The binder covers a largely hydrophobic patch of β-strands, bordered by more polar loops, on a germin-like protein from a flowering plant.

Target sequence: MSSRMSAWFVVNVVLLSMHLVSASDSDPLQDYCIPNPELSSLFPSSCKNSSLVTVDDFVFSGIKSPGDSMKTGFSSIPVGSSAFPGLNTLGMSFVRADFEPGGINVPHYHPRATEVAFVLEGTIYSGFVDSRNRVFAKVLEKGEVMVFPRGLLHFQMNVGDTTATILGSFNSQNPG

Starting binder sequence: DDDDDEFSVEKLEAIKADTDEFFDKRPGKSKRAKRFKKRFDKELIKLIKEAEEEERRRRRRRR

Here is the predicted structure of the unmutated complex.
Amino acid sequence: MSSRMSAWFVVNVVLLSMHLVSASDSDPLQDYCIPNPELSSLFPSSCKNSSLVTVDDFVFSGIKSPGDSMKTGFSSIPVGSSAFPGLNTLGMSFVRADFEPGGINVPHYHPRATEVAFVLEGTIYSGFVDSRNRVFAKVLEKGEVMVFPRGLLHFQMNVGDTTATILGSFNSQNPG
Amino acid sequence: DDDDDEFSVEKLEAIKADTDEFFDKRPGKSKRAKRFKKRFDKELIKLIKEAEEEERRRRRRRR
């Protein structure tokens, strides 16, 4: 066997190993950190004593109902770590958005997160703009999902006859 | 040293061009579809105007 064939095998094993490692998500150092309500303003990194943690620290009930539709027939309820302390240190947040017919979530972006938007009800014209100024847009139906890559400008409009609902999920507890 | 400005005139105009084409290609242009397009255009034009003003402010600050 030539030395070039041996090096070829080593390079391929290293590349395969790197792919296996890079597929893993980061694990937290501890299961959770619920902010201590008495100390969080002075010591933001302090966690509630684990003996005082309950199931209710991990439950959020504030999106059982839609937000109040106002100017454009659109409302959103963002659920980040400040509103839902159980998300703290867990690298996620989400939003419930509701759209009257013709309601618009105007072009906007989230500098620190990718968003995955799930259409729970209705019909949404949904799109984003990439760094080359290309628009990717489609009419989404109930049960369809769209990805908005991190930091890209995106928009949504209810093009149907009934109320539409989206659940958006972010890979940051503070997407911006 | 320039921040990425995703909220640019060029990107907003790209969105408007795409939505203009989307609404033009819809079969059966109803009164509702025309109302939805008019509402969307109003919001986009407002945002384009704001983006244009911000770009002019940046140019004046550089002078």
């Amino acid at each position: 066997m030539s030395s070039r064939m041996s090096a070829w095998f080593v390079v391929n094993v290293v590349l395969l190993s790197m792919h296996l490692v890079s597929a893993s998500d980061s694990d937290p150092l501890q299961d959770y950190c619920i902010p201590n309500p008495e100390l969080s303003s002075l010591f933001p990194s302090s966690c509630k004593n684990s003996s005082l943690v309950t199931v209710d620290d991990f439950v959020f009930s504030g999106i059982k109902s839609p937000g109040d539709s106002m100017k454009t027939g659109f409302s959103s309820i963002p659920v980040g770590s400040s509103a839902f302390p159980g998300l703290n240190t867990l690298g996620m947040s989400f939003v419930r958005a509701d759209f009257e017919p013709g309601g618009i979530n105007v072009p906007h972006y989230h500098p620190r997160a990718t968003e995955v938007a799930f259409v729970l009800e209705g019909t949404i014209y949904s799109g984003f703009v990439d760094s080359r100024n290309r628009v990717f847009a489609k009419v989404l139906e109930k049960g369809e999902v769209m990805v908005f890559p991190r930091g890209l400008l995106h928009f949504q409009m209810n093009v149907g006859d009934t109320t539409a609902t989206i659940l958006g999920s972010f890979n940051s507890q503070n997407p911006g | 040293d320039d921040d990425d400005d995703e909220f640019s005139v060029e990107k907003l105009e790209a969105i408007k061009a795409d939505t203009d084409e989307f609404f033009d290609k819809r079969p059966g242009k109803s009164k509702r579809a025309k109302r939805f397009k008019k509402r969307f255009d109003k919001e986009l034009i407002k945002l384009i105007k704001e983006a244009e003003e911000e770009e002019r402010r940046r140019r004046r600050r550089r002078r």

Residues numbered up to 63 here belong to the binder, and those from 72 upward to the target. The binder's first helix lies across target Tyr125, Val129, Leu153 and Phe155, and its second follows the stretch from Pro101 to Pro107. An N-terminal loop reaches Tyr109. All structures and effects on binding come from computation, and none has been measured in an experiment.

The first mutant changes Glu10 to Ser and Lys11 to Gln in the first helix, and is predicted to bind more weakly than the starting design. Gln11 still meets Val129 and the Asp130 backbone, but both positions lose their hydrogen bonds to target Asn133, which may loosen this polar edge.

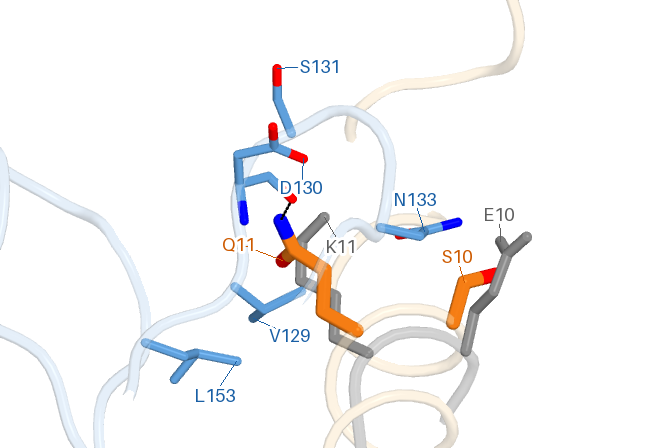
Lys11 to Gln and Glu10 to Ser near target Asp130 and Asn133, with old side chains gray, new ones orange and target residues blue. These views use one predicted model apiece and draw its polar contacts as dashes; a bond that most other predictions lack is treated as absent in the text.

Combining Phe7 to Met, Glu10 to Lys, Lys11 to Arg and Arg32 to Phe also ranks lower. Met7 keeps the contact with Leu153, but the hydrogen bonds to Asp130 and Asn133 disappear, and Phe32 leaves the acidic Asp161 that arginine touched. The lost polar contacts are a plausible cause.

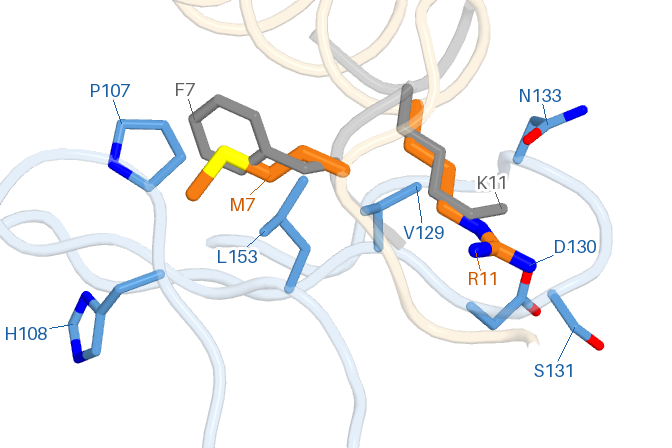
Lys11 to Arg and Phe7 to Met near target Val129, Asn133 and Leu153.

Glu6 to Asp, Phe7 to Trp, Lys11 to Asn and Phe22 to Tyr together score far below the starting design. The shorter Asp6 no longer reaches Tyr109, Gly151 or Leu152, and Asn11 bonds to Asn133 but not Asp130. Both new rings keep their partners, although binder Ile15 slips off Leu153, and Phe23 and Phe36 off Met157.

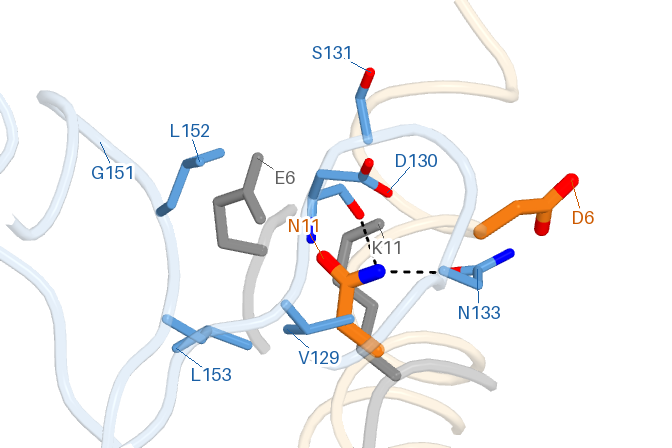
Lys11 to Asn and Glu6 to Asp near target Asn133, Gly151 and Leu152.

A mutant carrying Glu6 to Asp, Lys11 to Arg, Phe22 to Tyr and Phe36 to His is a much poorer predicted binder. In the second helix, Phe36 rests against Pro101, Gly102, Met157 and Val159. The more polar histidine bonds to the Gly102 backbone but abandons the hydrophobic partners, probably an unfavorable exchange.

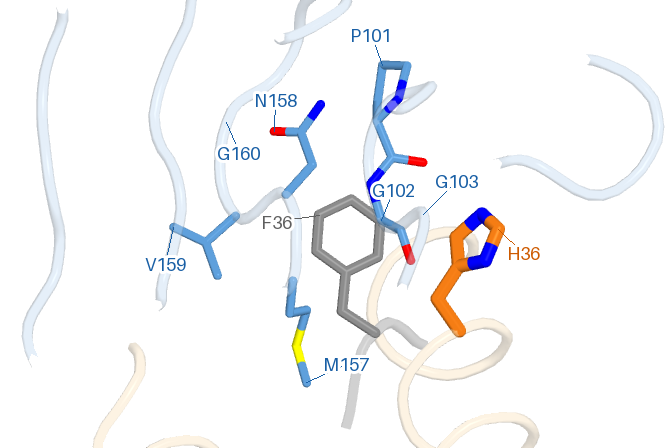
Phe36 to His near target Gly102, Met157 and Val159.

Phe22 to Thr with Leu44 to Val is predicted to boost binding, and this mutant becomes the running best. Thr22 keeps Tyr125 while releasing Val139 and Val159, and Val44 only grazes Pro107. Neighboring Phe23 now meets Tyr125 and Val159, so repacking may compensate, though the contacts do not clearly explain the gain.

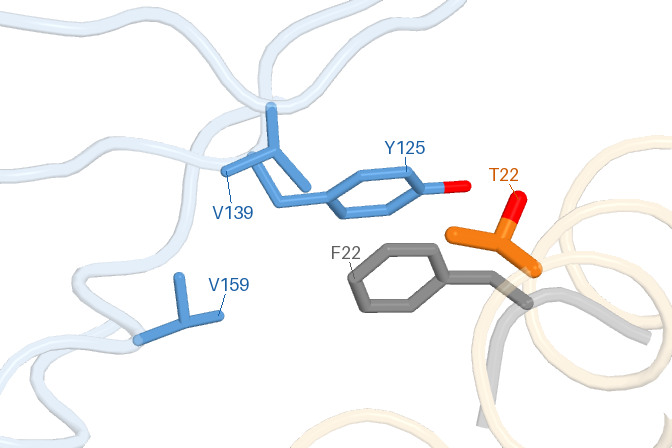
Phe22 to Thr near target Tyr125, Val139 and Val159.

On that background, Thr19 to Met with Leu47 to Val ranks far lower. Met19 extends beyond Tyr125 to Ile104, Phe155 and Met157, while the shorter Val47 loses Pro107. The methionine may crowd a surface already occupied by binder Phe40, or the lost proline contact may be costly.

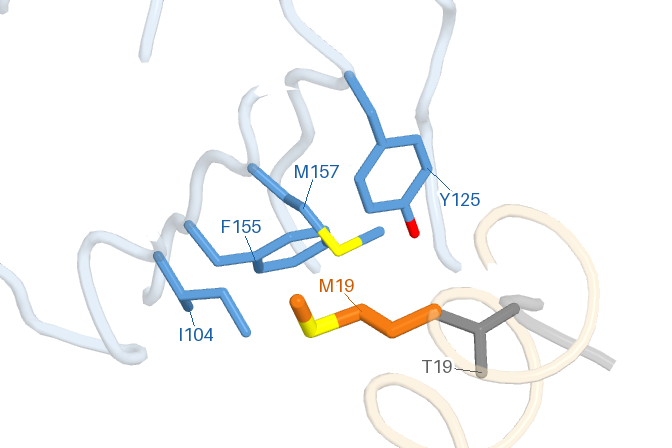
Thr19 to Met near target Ile104, Tyr125, Phe155 and Met157.

Phe7 to Trp, Leu12 to Met, Arg39 to Leu and Glu43 to Asp are predicted to diminish binding sharply. No reliable bound arrangement emerges, so the new contacts are unknown. In the running best, Phe7 and Leu12 touch Pro107, Glu43 reaches Thr72 and Val106, and Arg39 donates a hydrogen bond to Gly102 that a leucine side chain cannot supply.

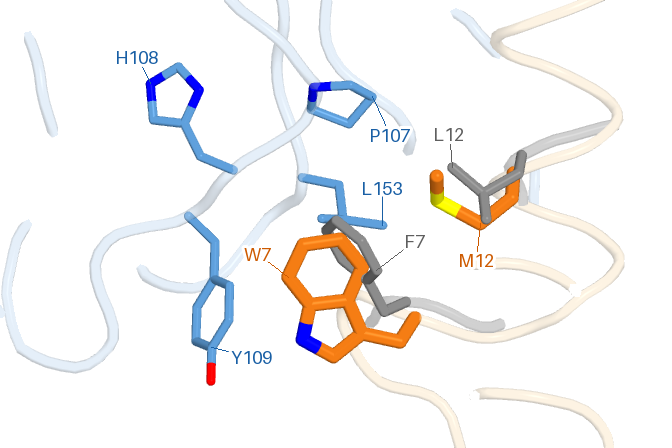
Phe7 to Trp and Leu12 to Met with target Pro107, Tyr109 and Leu153.

With Thr22 to Asp, Phe40 to Thr, Glu43 to Tyr and Leu47 to Tyr, the binder scores far below the running best and again cannot be placed with confidence. Phe40 ordinarily covers Ile104, Phe155 and Met157. A small polar threonine would suit that hydrophobic patch poorly, though the other mutations may contribute.

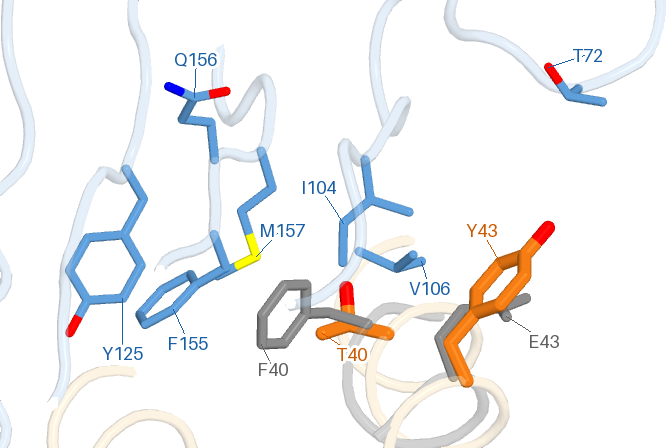
Phe40 to Thr and Glu43 to Tyr with target Thr72, Ile104 and Phe155.

The mutant with Arg32 to Asn, Ala33 to Val, Phe36 to Trp and Arg39 to Thr is predicted to bind much more weakly. Asn32 loses Asp161, Trp36 loses Pro101, and Thr39 touches Ile104 instead of bonding to Gly102; position 33 stays off the target. New hydrogen bonds from binder Thr22 and Arg35 apparently do not offset these losses.

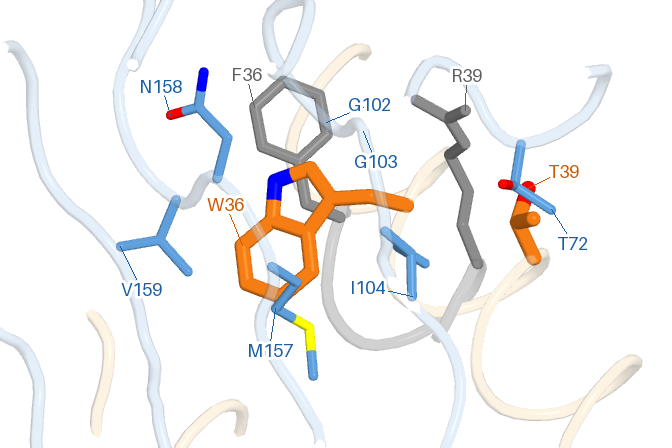
Phe36 to Trp and Arg39 to Thr near target Gly102, Ile104 and Met157.

Leu12 to Met, Ile15 to Val, Phe36 to Trp and Glu43 to Asn give a far poorer predicted binder, with no dependable model of the complex. Ile15 normally sits among Pro107, Val129, Leu153 and Phe155. Shortening it could leave a gap, but its effect cannot be separated from the rest.

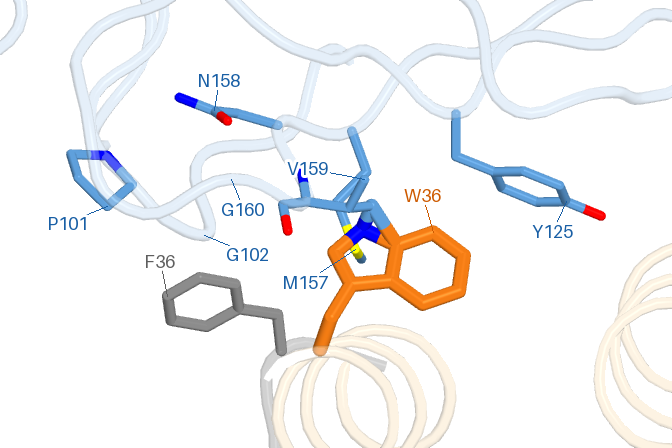
Phe36 to Trp with target Pro101, Met157 and Val159.

Phe23 to Met with Phe36 to Tyr ranks about level with the running best and is not retained. Met23 keeps the same partners. Tyr36 adds Met157 and a hydrogen bond to the Gly160 backbone, yet these extra contacts bring no evident advantage in this pairing.

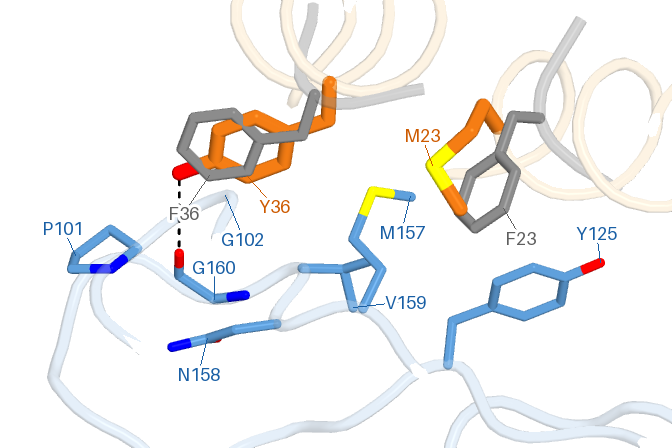
Phe36 to Tyr and Phe23 to Met near target Tyr125, Met157 and Gly160.

Together, Glu10 to Tyr, Lys11 to Arg, Asp18 to Asn and Arg39 to His are predicted to diminish binding greatly. Position 10 remains marginal, while Arg11, Asn18 and His39 lack the former hydrogen bonds to Asp130, Tyr125 and Gly102, respectively. Losing polar anchors on both helices at once may account for the drop.

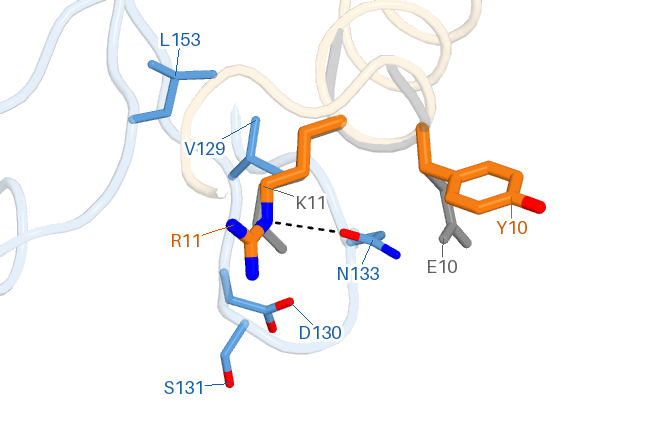
Lys11 to Arg and Glu10 to Tyr near target Val129, Asp130 and Asn133.

Phe7 to Tyr with Asp18 to Glu scores above the running best and replaces it. Tyr7 preserves the ring's contacts with Pro107, Tyr109 and Leu153, adding His108 and a hydrogen bond to the Pro107 backbone. Glu18 stays on Val135, while binder Thr19 takes over hydrogen bonding to Tyr125. Either mutation could supply the gain.

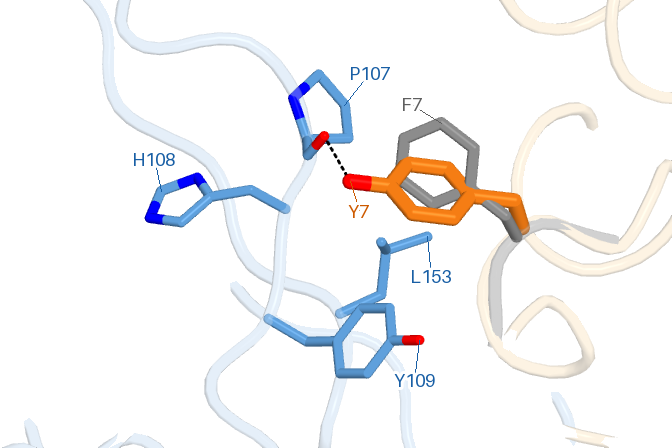
Phe7 to Tyr near target Pro107, His108, Tyr109 and Leu153.

Adding Tyr7 to Met, Thr22 to Phe, Pro27 to Met and Phe36 to Tyr yields a mutant predicted to bind more tightly, and all four are carried forward. Met7 retains only Leu153, but the restored Phe22 regains Val139, and Met27 reaches Val159 where proline made no lasting contact. Tyr36 adds Met157 and bonds to the backbones of Gly102 and Gly160. Since Tyr36 brought no gain alongside Met23, any benefit from it may depend on its neighbors.

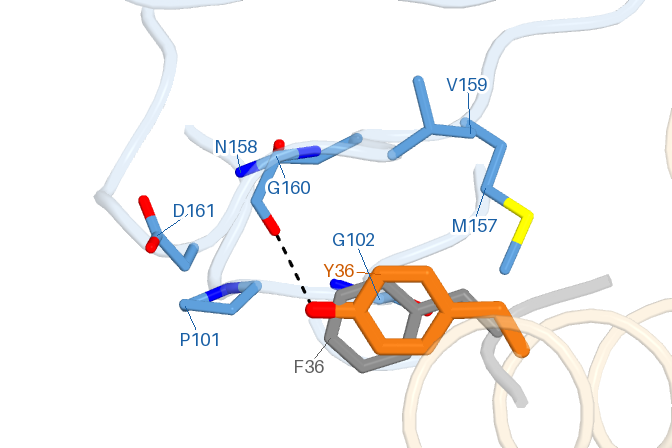
Phe36 to Tyr near target Gly102, Met157, Val159 and Gly160.

Asp3 to Glu with Arg63 to Gln leaves predicted binding essentially unchanged, and the running best stands. These positions lie in the binder's terminal loops and make no persistent target contact before or after mutation.

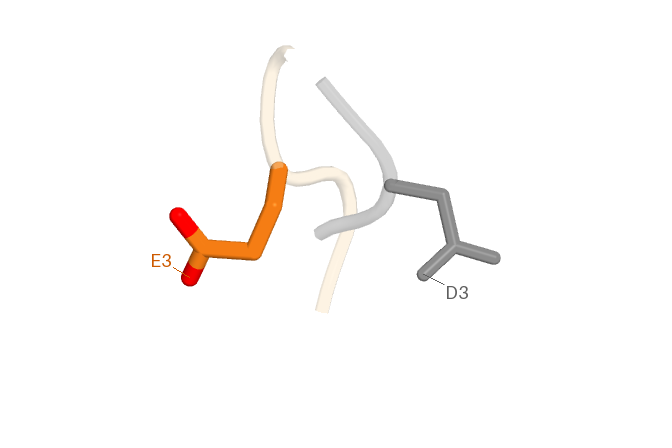
Asp3 to Glu, with no target residue close enough to draw.

Glu6 to Ala with Thr19 to Gly scores on a par with the running best and is not kept. Ala6 still touches Tyr109, suggesting that the charge is dispensable. Gly19 loses Phe155 and scarcely reaches Tyr125, but binder Glu18 now contacts and hydrogen-bonds to that tyrosine, perhaps compensating.

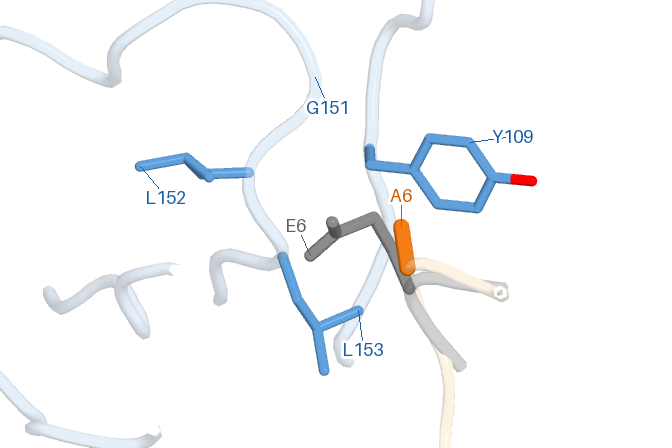
Glu6 to Ala near target Tyr109, Gly151 and Leu152.

Asp3 to Glu with Arg26 to Lys ranks about the same as the running best, which stays in place. Both mutations preserve charge, and neither position engages the target steadily with the old or new side chain.

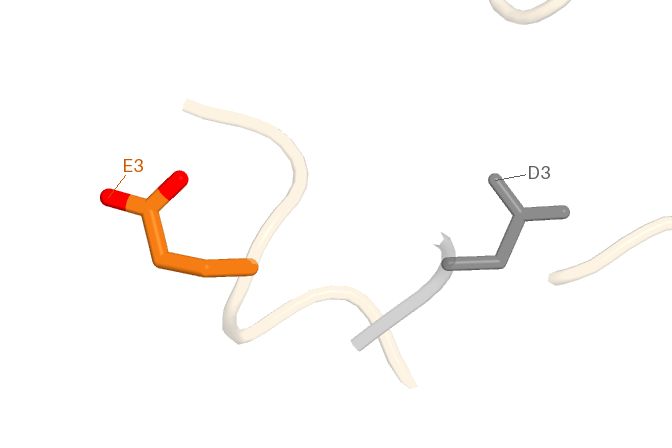
Asp3 to Glu, with the old binder laid onto the new pose and no target residue within drawing range.

The best design overall is therefore the fourteenth mutant, a far better predicted binder than the starting design, with a confidently modelled interface. Its net mutations are Phe7 to Met, Asp18 to Glu, Pro27 to Met, Phe36 to Tyr and Leu44 to Val.

Final binder sequence: DDDDDEMSVEKLEAIKAETDEFFDKRMGKSKRAKRYKKRFDKEVIKLIKEAEEEERRRRRRRR

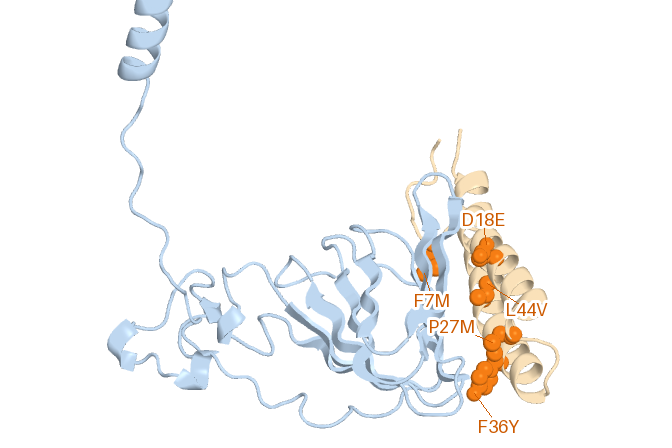
The final complex, with the target pale blue, the binder pale orange and side chains that differ from the start as orange spheres.

The predictions favor a hydrophobic center with polar anchors at its edges, although no mutation was tested alone. The center uses aliphatic binder residues Leu12, Ile15, Val44 and Leu47 around target Pro107, and aromatic Phe40 over Ile104, Phe155 and Met157. Beside it, the favored combination places Phe22 on Tyr125 and Val139, Met27 on Val159, and Tyr36 where it can both pack and bond to target backbone. At the edges, Lys11 reaches Asp130 and Asn133, Arg39 bonds to Gly102, and Arg32 and Arg39 form salt bridges with Asp161 and Glu100, respectively. Position 7 accommodates Phe, Tyr or Met against Leu153.

The predictions disfavor combinations that replace Lys11, Arg39 or Glu43, shrink Ile15, Phe40 or Leu47, or introduce Trp at 7, Met at 19, or His or Trp at 36. Conservative changes at the binder's termini are expected to make little difference.